The target was a bacterial cupin domain-containing protein.

Target sequence: MEQLVEVINLWADEEGVSHFRDIKIPLNAHPMGGALSEPLKTSGLWFRQTEENQDLGWHPAPRRQLVVTLSGGVAELTASDGEARLIHPGDIVLVEDTFGQGHKSKAFDGLPRNSIFIALED

Starting minibinder sequence: FDRERAVRFLSGLLQAIESPEEAEAYIRLIERHAGPELREMARRLLEIFRKYAEKGLPPESAEMRADIEEVVRKAKNPEAIEAFMNLFV

Here is the predicted structure of the unmutated complex.
């Protein structure tokens, strides 16, 4: 049985235009039950709470990072290619558009969110 | 502290801003999370944005990058720059 975790990937092409794609993190089955991925190297982790009615204009990602929404409202991320995605509690976004136009983010429903930002090592 | 990443992010942020209203919104965001060092950095970045908007220079001008490099170089507490960057996804 193939076990995996779905991740939304926001990335920049060679021309600096950001795009969404869906990636799957494979999990290795464990003899005692359950499954886990290969380890990812990280350099830091933050608990983040966003305020209600957050609305950020265009910006690149400060670094490659995972953004895990834990609770609260729905975020809308808009890539510079024009695609927008709704990010619900439980979704994981790998943010990699560290150059170019970047993306916009806002509280789609105006509600605050709790999240974890995890900096990835290159 | 990765100085080059900080310069690239700040440069990219100022280049991505499409209006003075957007620049002011970023300043207000910084001020809500402010220590004195974040407020000073925000003020300097706004000055840089306004300077290059008034000149009509292209977003990737060498002059703008040099000004941003100086903001980062003069920072007495690089943790303040890191904290500002951590406001963004």
């Amino acid at each position: 049985m193939e076990q995996l975790v779905e991740v939304i990937n926001l990335w920049a092409d060679e021309e600096g235009v950001s795009h969404f794609r869906d990636i799957k993190i494979p999990l290795n089955a464990h003899p005692m039950g359950g499954a886990l991925s290969e380890p990812l190297k990280t350099s830091g982790l933050w608990f983040r709470q966003t305020e209600e009615n957050q609305d950020l204009g265009w910006h690149p990602a400060p670094r490659r990072q995972l953004v895990v929404t834990l609770s609260g409202g729905v975020a809308e991320l808009t890539a510079s290619d024009g695609e927008a995605r709704l990010i619900h509690p439980g979704d994981i976004v790998l943010v990699e558009d560290t150059f170019g136009q970047g993306h916009k983010s806002k509280a789609f429903d105006g509600l605050p969110r709790n999240s974890i930002f995890i900096a990835l090592e290159d | 502290f990765d100085r080059e990443r900080a310069v690239r992010f700040l440069s990219g942020l100022l280049q991505a801003i499409e209006s003075p209203e957007e620049a002011e919104a970023y300043i207000r965001l910084i001020e809500r999370h402010a220590g004195p060092e974040l407020r000073e950095m925000a003020r300097r970045l706004l000055e840089i944005f306004r300077k290059y908007a008034e000149k009509g220079l292209p977003p990737e001008s060498a002059e703008m990058r040099a000004d941003i490099e100086e903001v980062v170089r003069k920072a007495k507490n690089p943790e303040a720059i890191e904290a500002f960057m951590n406001l963004f996804v």

All structures and changes in binding described here came from a computational model assessing predicted interfaces, and none was measured.

The first mutant carried Phe88→Leu near the binder's C-terminus, where the phenylalanine lay against target Leu56, His59 and Pro62 and its backbone hydrogen-bonded to target Gln65. Predicted affinity was lower, and the starting design remained the reference. Leucine still reached Leu56 and His59 but lost Pro62 and Gln65, suggesting that the larger ring was needed to span this surface.

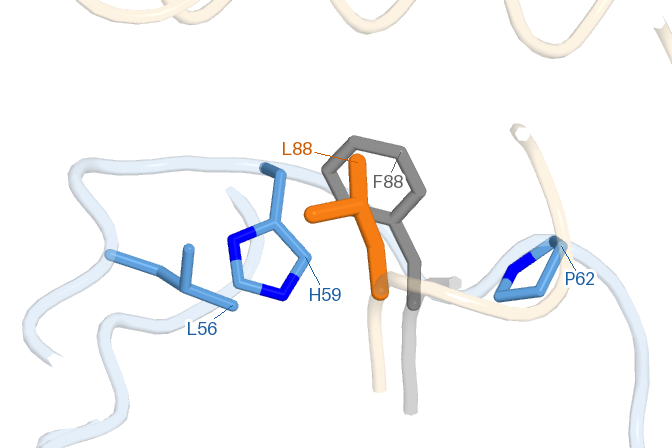
Phe88→Leu beside target Leu56, His59 and Pro62, with the old side chain in gray, the new one in orange and target residues in blue. Each close-up shows one of several predicted models, with close polar atoms joined by dashes; some don't hold up in repeat predictions, and the text doesn't count them.

Phe9→Val/Ala16→Arg/Glu22→Lys altered the binder's first two helices. Phe9 covered target Pro60, Ala61 and Pro62, Ala16 touched target Trp58, and Glu22 hydrogen-bonded to that tryptophan's backbone. The mutant underperformed badly in silico. It could not be placed reliably on the target, so the loss could not be traced to any one swap.

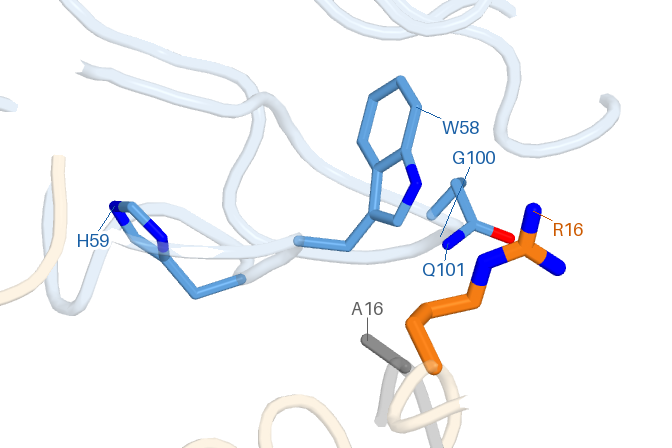
Ala16→Arg, overlaid on the earlier design's pose, near target Trp58, His59, Gly100 and Gln101.

Arg5→Glu/Val89→Leu changed both ends of the binder. Arg5, in helix 1, sat near the like-charged target Arg63, while the terminal Val89 contacted target Val67, His103 and Phe117 and made a backbone hydrogen bond to target Gln65. The pair was predicted to boost binding and became the reference. Glu5 formed a salt bridge with Arg63, and Leu89 touched target Leu77, His103 and Phe117, its backbone now bonding to His103. Both relief of charge repulsion and fuller occupation of a hydrophobic pocket may have helped, but neither swap was tested alone.

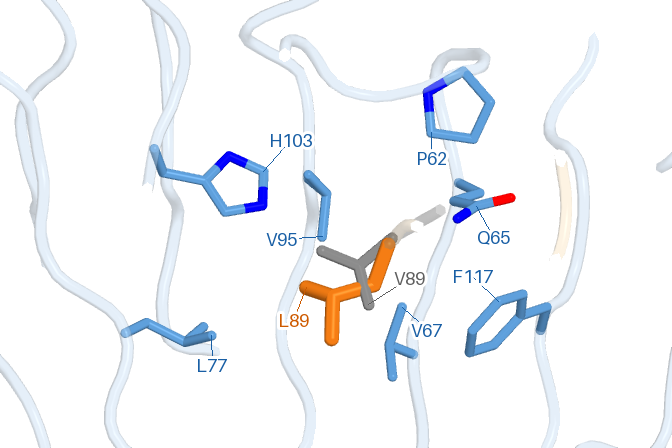
Val89→Leu among target residues including Val67, Leu77, His103 and Phe117.

In Glu22→Leu/Met85→Glu/Leu89→Val, the swaps fell on the glutamate bonded to target Trp58, a helix 5 methionine resting on target Pro62, and the new pocket leucine. This mutant was far inferior by the score. No dependable pose emerged, although losing a hydrogen bond, placing a charge beside proline and shrinking the pocket residue were all plausible costs.

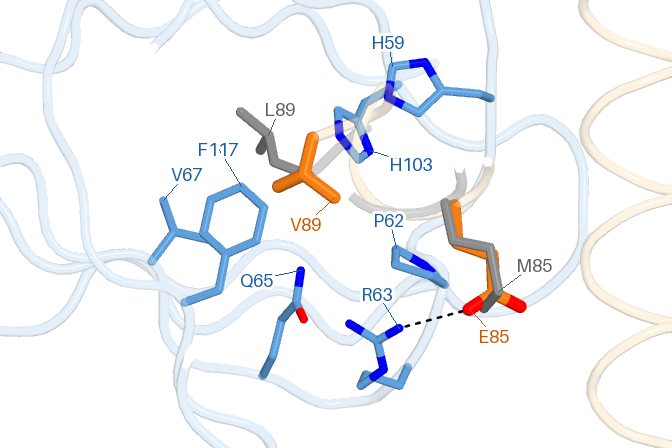
Leu89→Val and Met85→Glu with target Pro62, Arg63, Val67, His103 and Phe117.

Ile27→Met/Ile68→Val/Glu82→Gln replaced two isoleucines in helices 2 and 4, neither in steady contact with the target, and a helix 5 glutamate that leaned on target Trp46. The mutant outperformed the reference in silico, and all three swaps were carried forward. None of the new residues held a stable contact. Elsewhere, binder Glu18 and Tyr26 gained hydrogen bonds to target Trp58 and His59, respectively, and binder Phe88 gained contact with target Pro62 as binder Met85 lost it. The benefit may therefore have come indirectly, from a shift in how the binder sat.

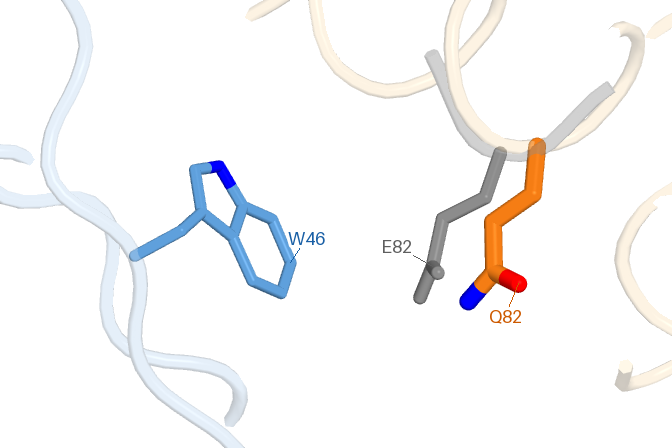
Glu82→Gln next to target Trp46.

Gly12→Ala/Glu22→Arg/Leu89→Asn involved a helix 1 glycine that grazed target Pro60, the glutamate bonded to target Trp58, and the leucine now surrounded by target Val67, Leu77, His103 and Phe117. Predicted affinity was much lower. Ala12 settled against Pro60, but Arg22 had no lasting partner. Asn89 hydrogen-bonded to target Arg48 and Gln65 while keeping only Phe117 of its pocket neighbours. The new contacts apparently could not make up for those given up.

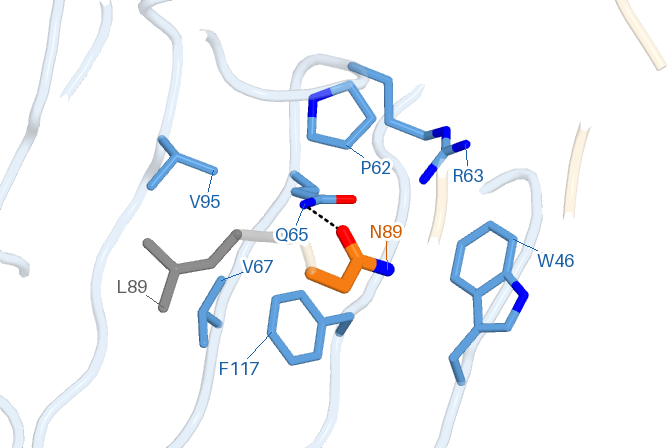
Leu89→Asn among target residues including Gln65, Val67, Val95 and Phe117.

Phe9→Ile/Ala16→Asn/Glu60→Asp came next. In the reference, Phe9 lay over target Pro60 and Pro62, Ala16 touched target Trp58 and bonded through its backbone to target Gln101, and the binder's loop residue Glu60 had no steady contact. The combination was predicted to be severely damaging. Its binding mode was too uncertain to interpret, though as with valine earlier, a β-branched residue had displaced an aromatic ring at position 9.

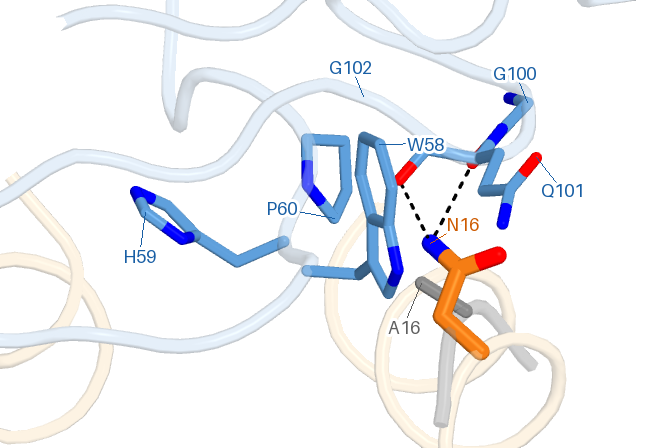
Ala16→Asn near target Trp58, His59, Pro60 and Gly100 to Gly102.

Ala16→Asn/Leu29→Met/Asn86→Phe joined the same swap at position 16 to two others. Leu29, in helix 2, only brushed target Leu56, whereas Asn86, in helix 5, lay against target Trp46 and hydrogen-bonded to target Arg63. Together they were predicted to diminish binding sharply. Yet every new side chain found target partners: Asn16 met Trp58 and Gln101, Met29 met Leu56, and Phe86 met Trp46, Arg63 and Phe117. Meanwhile, binder Leu13 lost its contact with target His59, and binder Glu18 and Glu22 each lost one with Trp58. The added bulk may have pushed the binder out of register with this target loop.

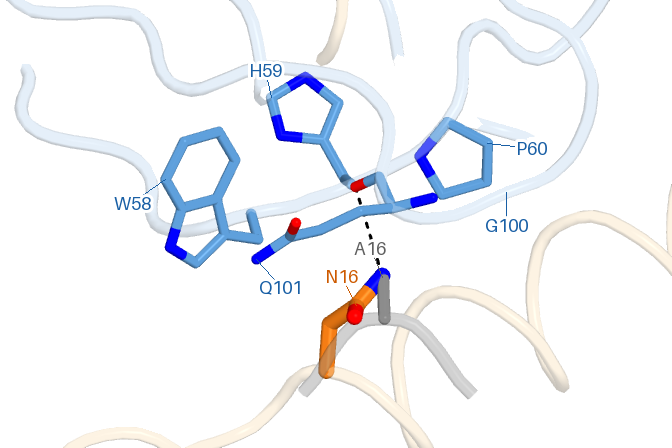
Ala16→Asn with target Trp58, His59, Pro60, Gly100 and Gln101.

Glu18→Lys/Phe88→Tyr reversed the charge of a loop residue that both touched and hydrogen-bonded to target Trp58, and added a hydroxyl to the ring facing target Leu56, His59 and Pro62. The mutant underperformed by a wide margin in silico. Without a trustworthy model of the complex, the contacts offered no explanation.

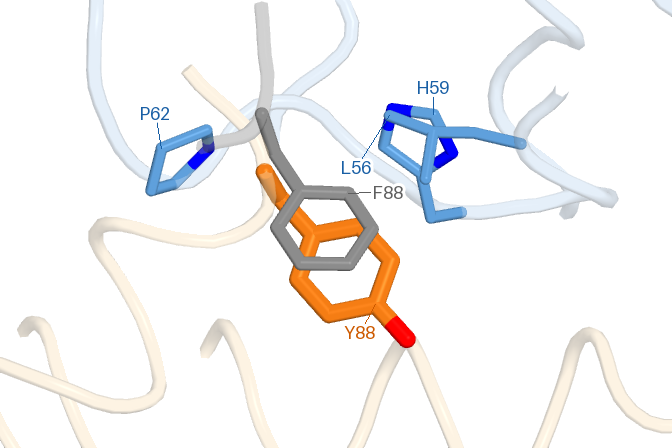
Phe88→Tyr beside target Leu56, His59 and Pro62.

The single swap Glu22→Asp shortened the side chain bonded to the backbone of target Trp58 while preserving its charge. Predicted affinity was far lower. Asp22 made no steady contact, binder Tyr26 lost its bond to target His59, and binder Asn86 left target Trp46 and Arg63. Negative charge alone was evidently insufficient here, and the reach of glutamate probably mattered as well.

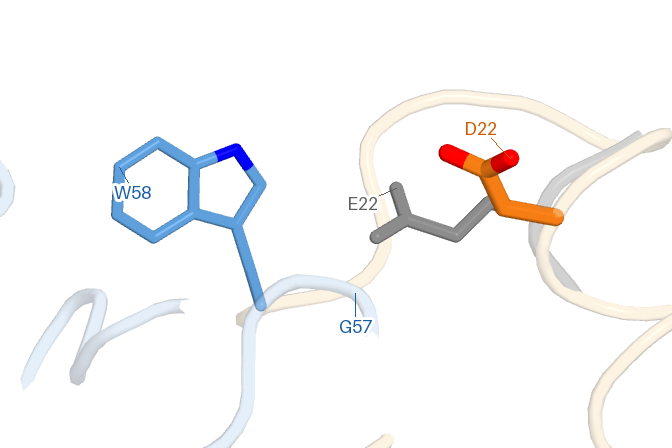
Glu22→Asp next to target Gly57 and Trp58.

Glu18→Leu put a hydrophobic residue in place of the other glutamate that engaged target Trp58. It was predicted to be highly damaging. Leucine still lay against the tryptophan but could not hydrogen-bond to it, and the same contacts of binder Tyr26 and Asn86 disappeared as in the preceding mutant. This suggested that the polar bond helped to position the binder in a way that nonpolar contact alone did not.

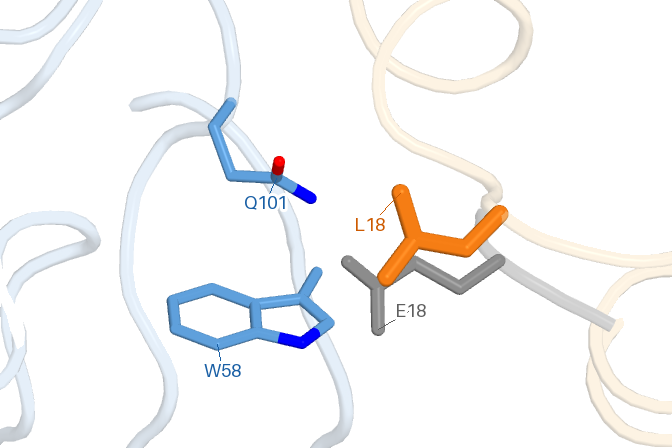
Glu18→Leu near target Trp58 and Gln101.

Ser11→Ala/Phe49→Arg affected positions in helices 1 and 3 that had no persistent contact with the target. By the score, the mutant was greatly inferior. Neither new residue engaged the target, but binder Phe88 lost target Pro62 and Gln65, and binder Leu89 lost its packing against target His103. A charge in place of Phe49 may have disturbed the binder's own core, although the contacts did not establish this.

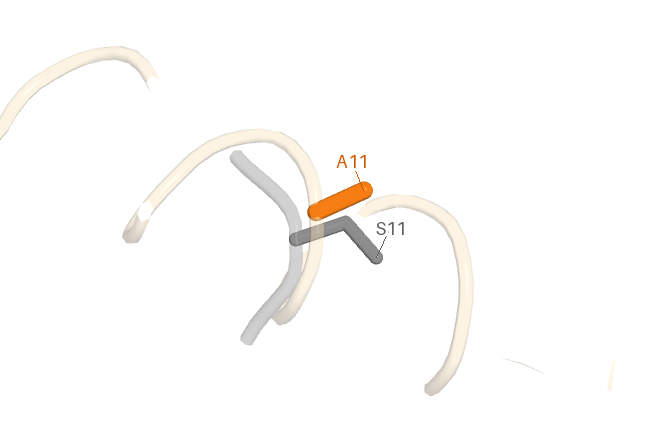
Ser11→Ala, with no target residue close enough to be drawn.

Glu22→Gln/Asn86→Tyr/Leu89→Met altered the binder's links to three parts of the target: the Trp58 backbone, the Trp46 and Arg63 pair, and the pocket around Phe117. The swaps were predicted to diminish binding greatly. No reliable pose was obtained and their effects could not be separated, but the result echoed the earlier mutants that removed Glu22 or placed a ring at position 86.

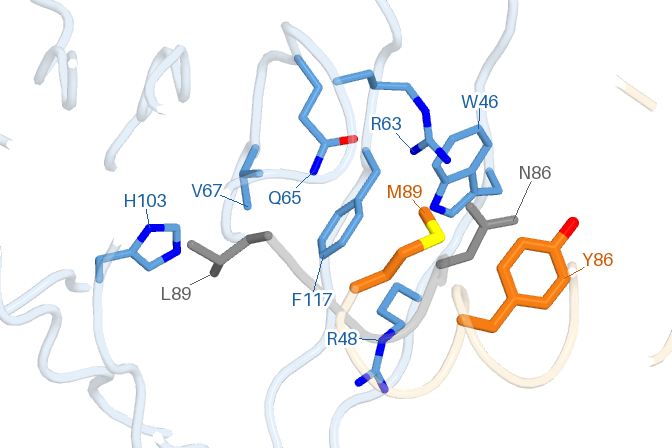
Leu89→Met and Asn86→Tyr, overlaid on the earlier design's pose, with target Trp46, Arg63, Val67, His103 and Phe117.

Glu18→Tyr/Leu87→Gln/Phe88→Tyr revisited the glutamate on target Trp58 and the ring on target Leu56, His59 and Pro62. It also replaced Leu87 in helix 5, which rested on target Arg48 and bonded to it through the backbone. The mutant underperformed heavily in silico, and its placement was uncertain. Both mutants containing Tyr88 had also lost Glu18, a costly change in the leucine variant, so the tyrosine itself could not be judged.

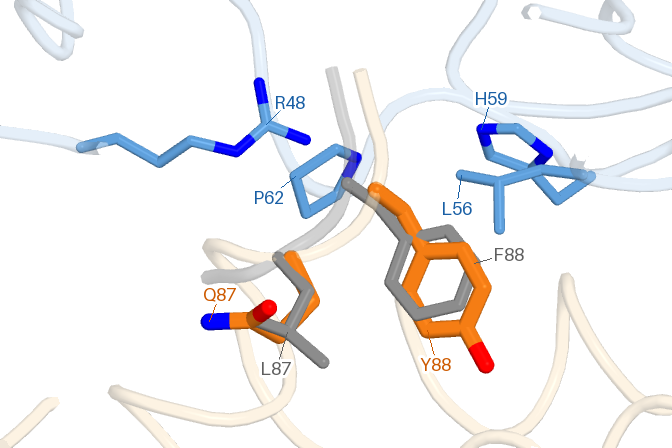
Phe88→Tyr and Leu87→Gln with target Arg48, Leu56, His59 and Pro62.

Ala34→Val/Leu38→Asp/Glu69→Asp changed residues in helix 2, the following loop and helix 4, none of which steadily touched the target. The mutant was superior by the score and became the reference. The new residues also stayed clear of the target, and no contacts changed elsewhere, so the interface did not explain the gain. An effect on the binder's own fold was one possibility.

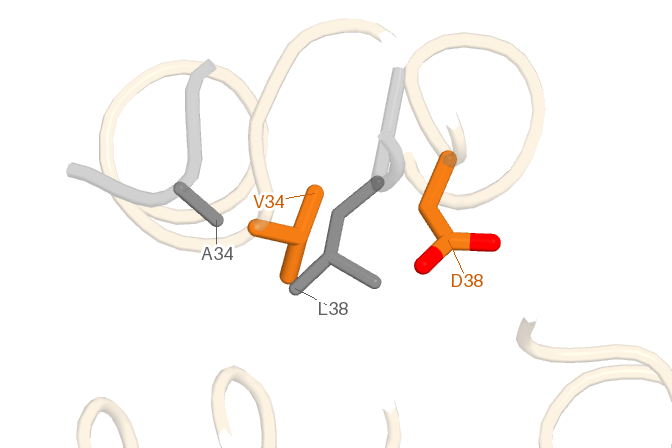
Ala34→Val and Leu38→Asp, with no target residue near enough to be shown.

Tyr26→His exchanged a helix 2 residue that lay on target Gly57 and hydrogen-bonded to target His59 and to the backbone of target Gly57 and Trp58. Predicted affinity was markedly lower. Histidine made only glancing contact with Trp58, and binder Asn86 again parted from target Trp46 and Arg63. The shorter side chain presumably could not reach the loop atoms available to the tyrosine hydroxyl.

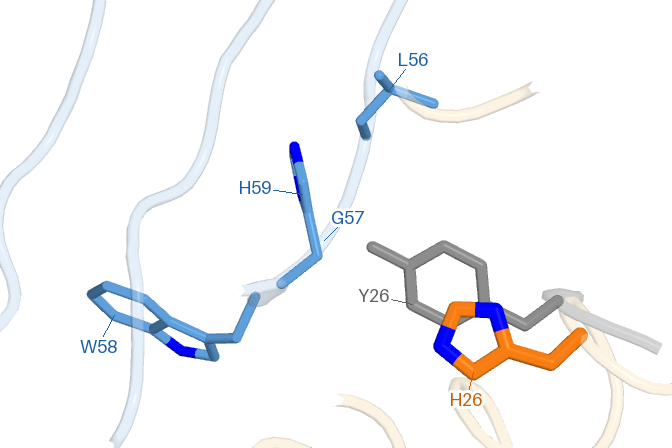
Tyr26→His alongside target Leu56, Gly57, Trp58 and His59.

Phe9→Trp enlarged the helix 1 ring that covered target Pro60 and Pro62. The swap was predicted to be advantageous and was kept. Tryptophan retained both proline contacts and added a hydrogen bond to the Pro60 backbone, while binder Arg8 gained one to the backbone of target Thr98. The indole probably suited this site because it offered a broad face to the proline rings together with a donor that phenylalanine lacks.

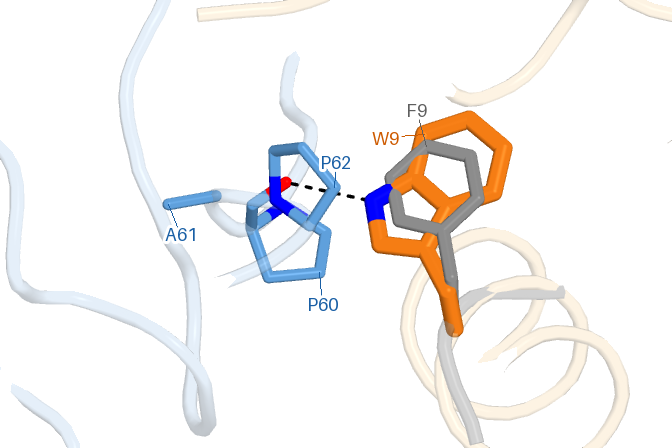
Phe9→Trp beside target Pro60, Ala61 and Pro62.

This mutant was the best design overall, with a predicted affinity far higher than that of the start and a confidently modelled interface. It carried Arg5→Glu/Phe9→Trp/Ile27→Met/Ala34→Val/Leu38→Asp/Ile68→Val/Glu69→Asp/Glu82→Gln/Val89→Leu.

Final sequence: FDREEAVRWLSGLLQAIESPEEAEAYMRLIERHVGPEDREMARRLLEIFRKYAEKGLPPESAEMRADVDEVVRKAKNPEAIQAFMNLFL

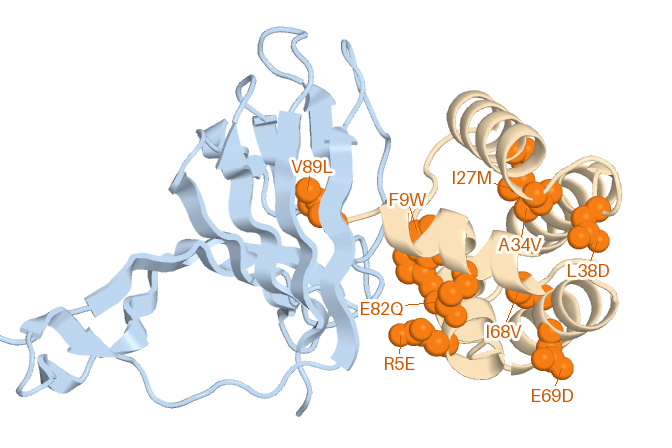
The final complex, with the target in pale blue, the binder in pale orange and side chains that differ from the start as orange spheres.

Taken together, the predictions favored a binder that held two regions of the target. Along the target loop from Leu56 to Arg63, they favored polar groups with enough reach to form hydrogen bonds, namely binder Glu18, Glu22 and Tyr26, and a large aromatic residue, Trp9, over the prolines. Each of these preferences was supported by a single swap. An acidic residue at binder position 5, opposite target Arg63, and a small one at position 16 also appeared favorable, though only on the evidence of combined swaps.

At the binder's C-terminus, the predictions favored phenylalanine over leucine at position 88 and, less directly, Leu89 in the target pocket formed by Val67, Leu77, His103 and Phe117, with binder Asn86 and Leu87 retained against target Trp46, Arg63 and Arg48. They argued against shortening binder Glu22 or Tyr26 and against trading the hydrogen bond of Glu18 for nonpolar contact. More tentatively, they disfavored β-branched residues at position 9, rings at position 86, a polar residue at position 89 and a charge in place of binder Phe49. Added contacts brought no predicted benefit in any mutant that gave up a hydrogen bond to target Trp58.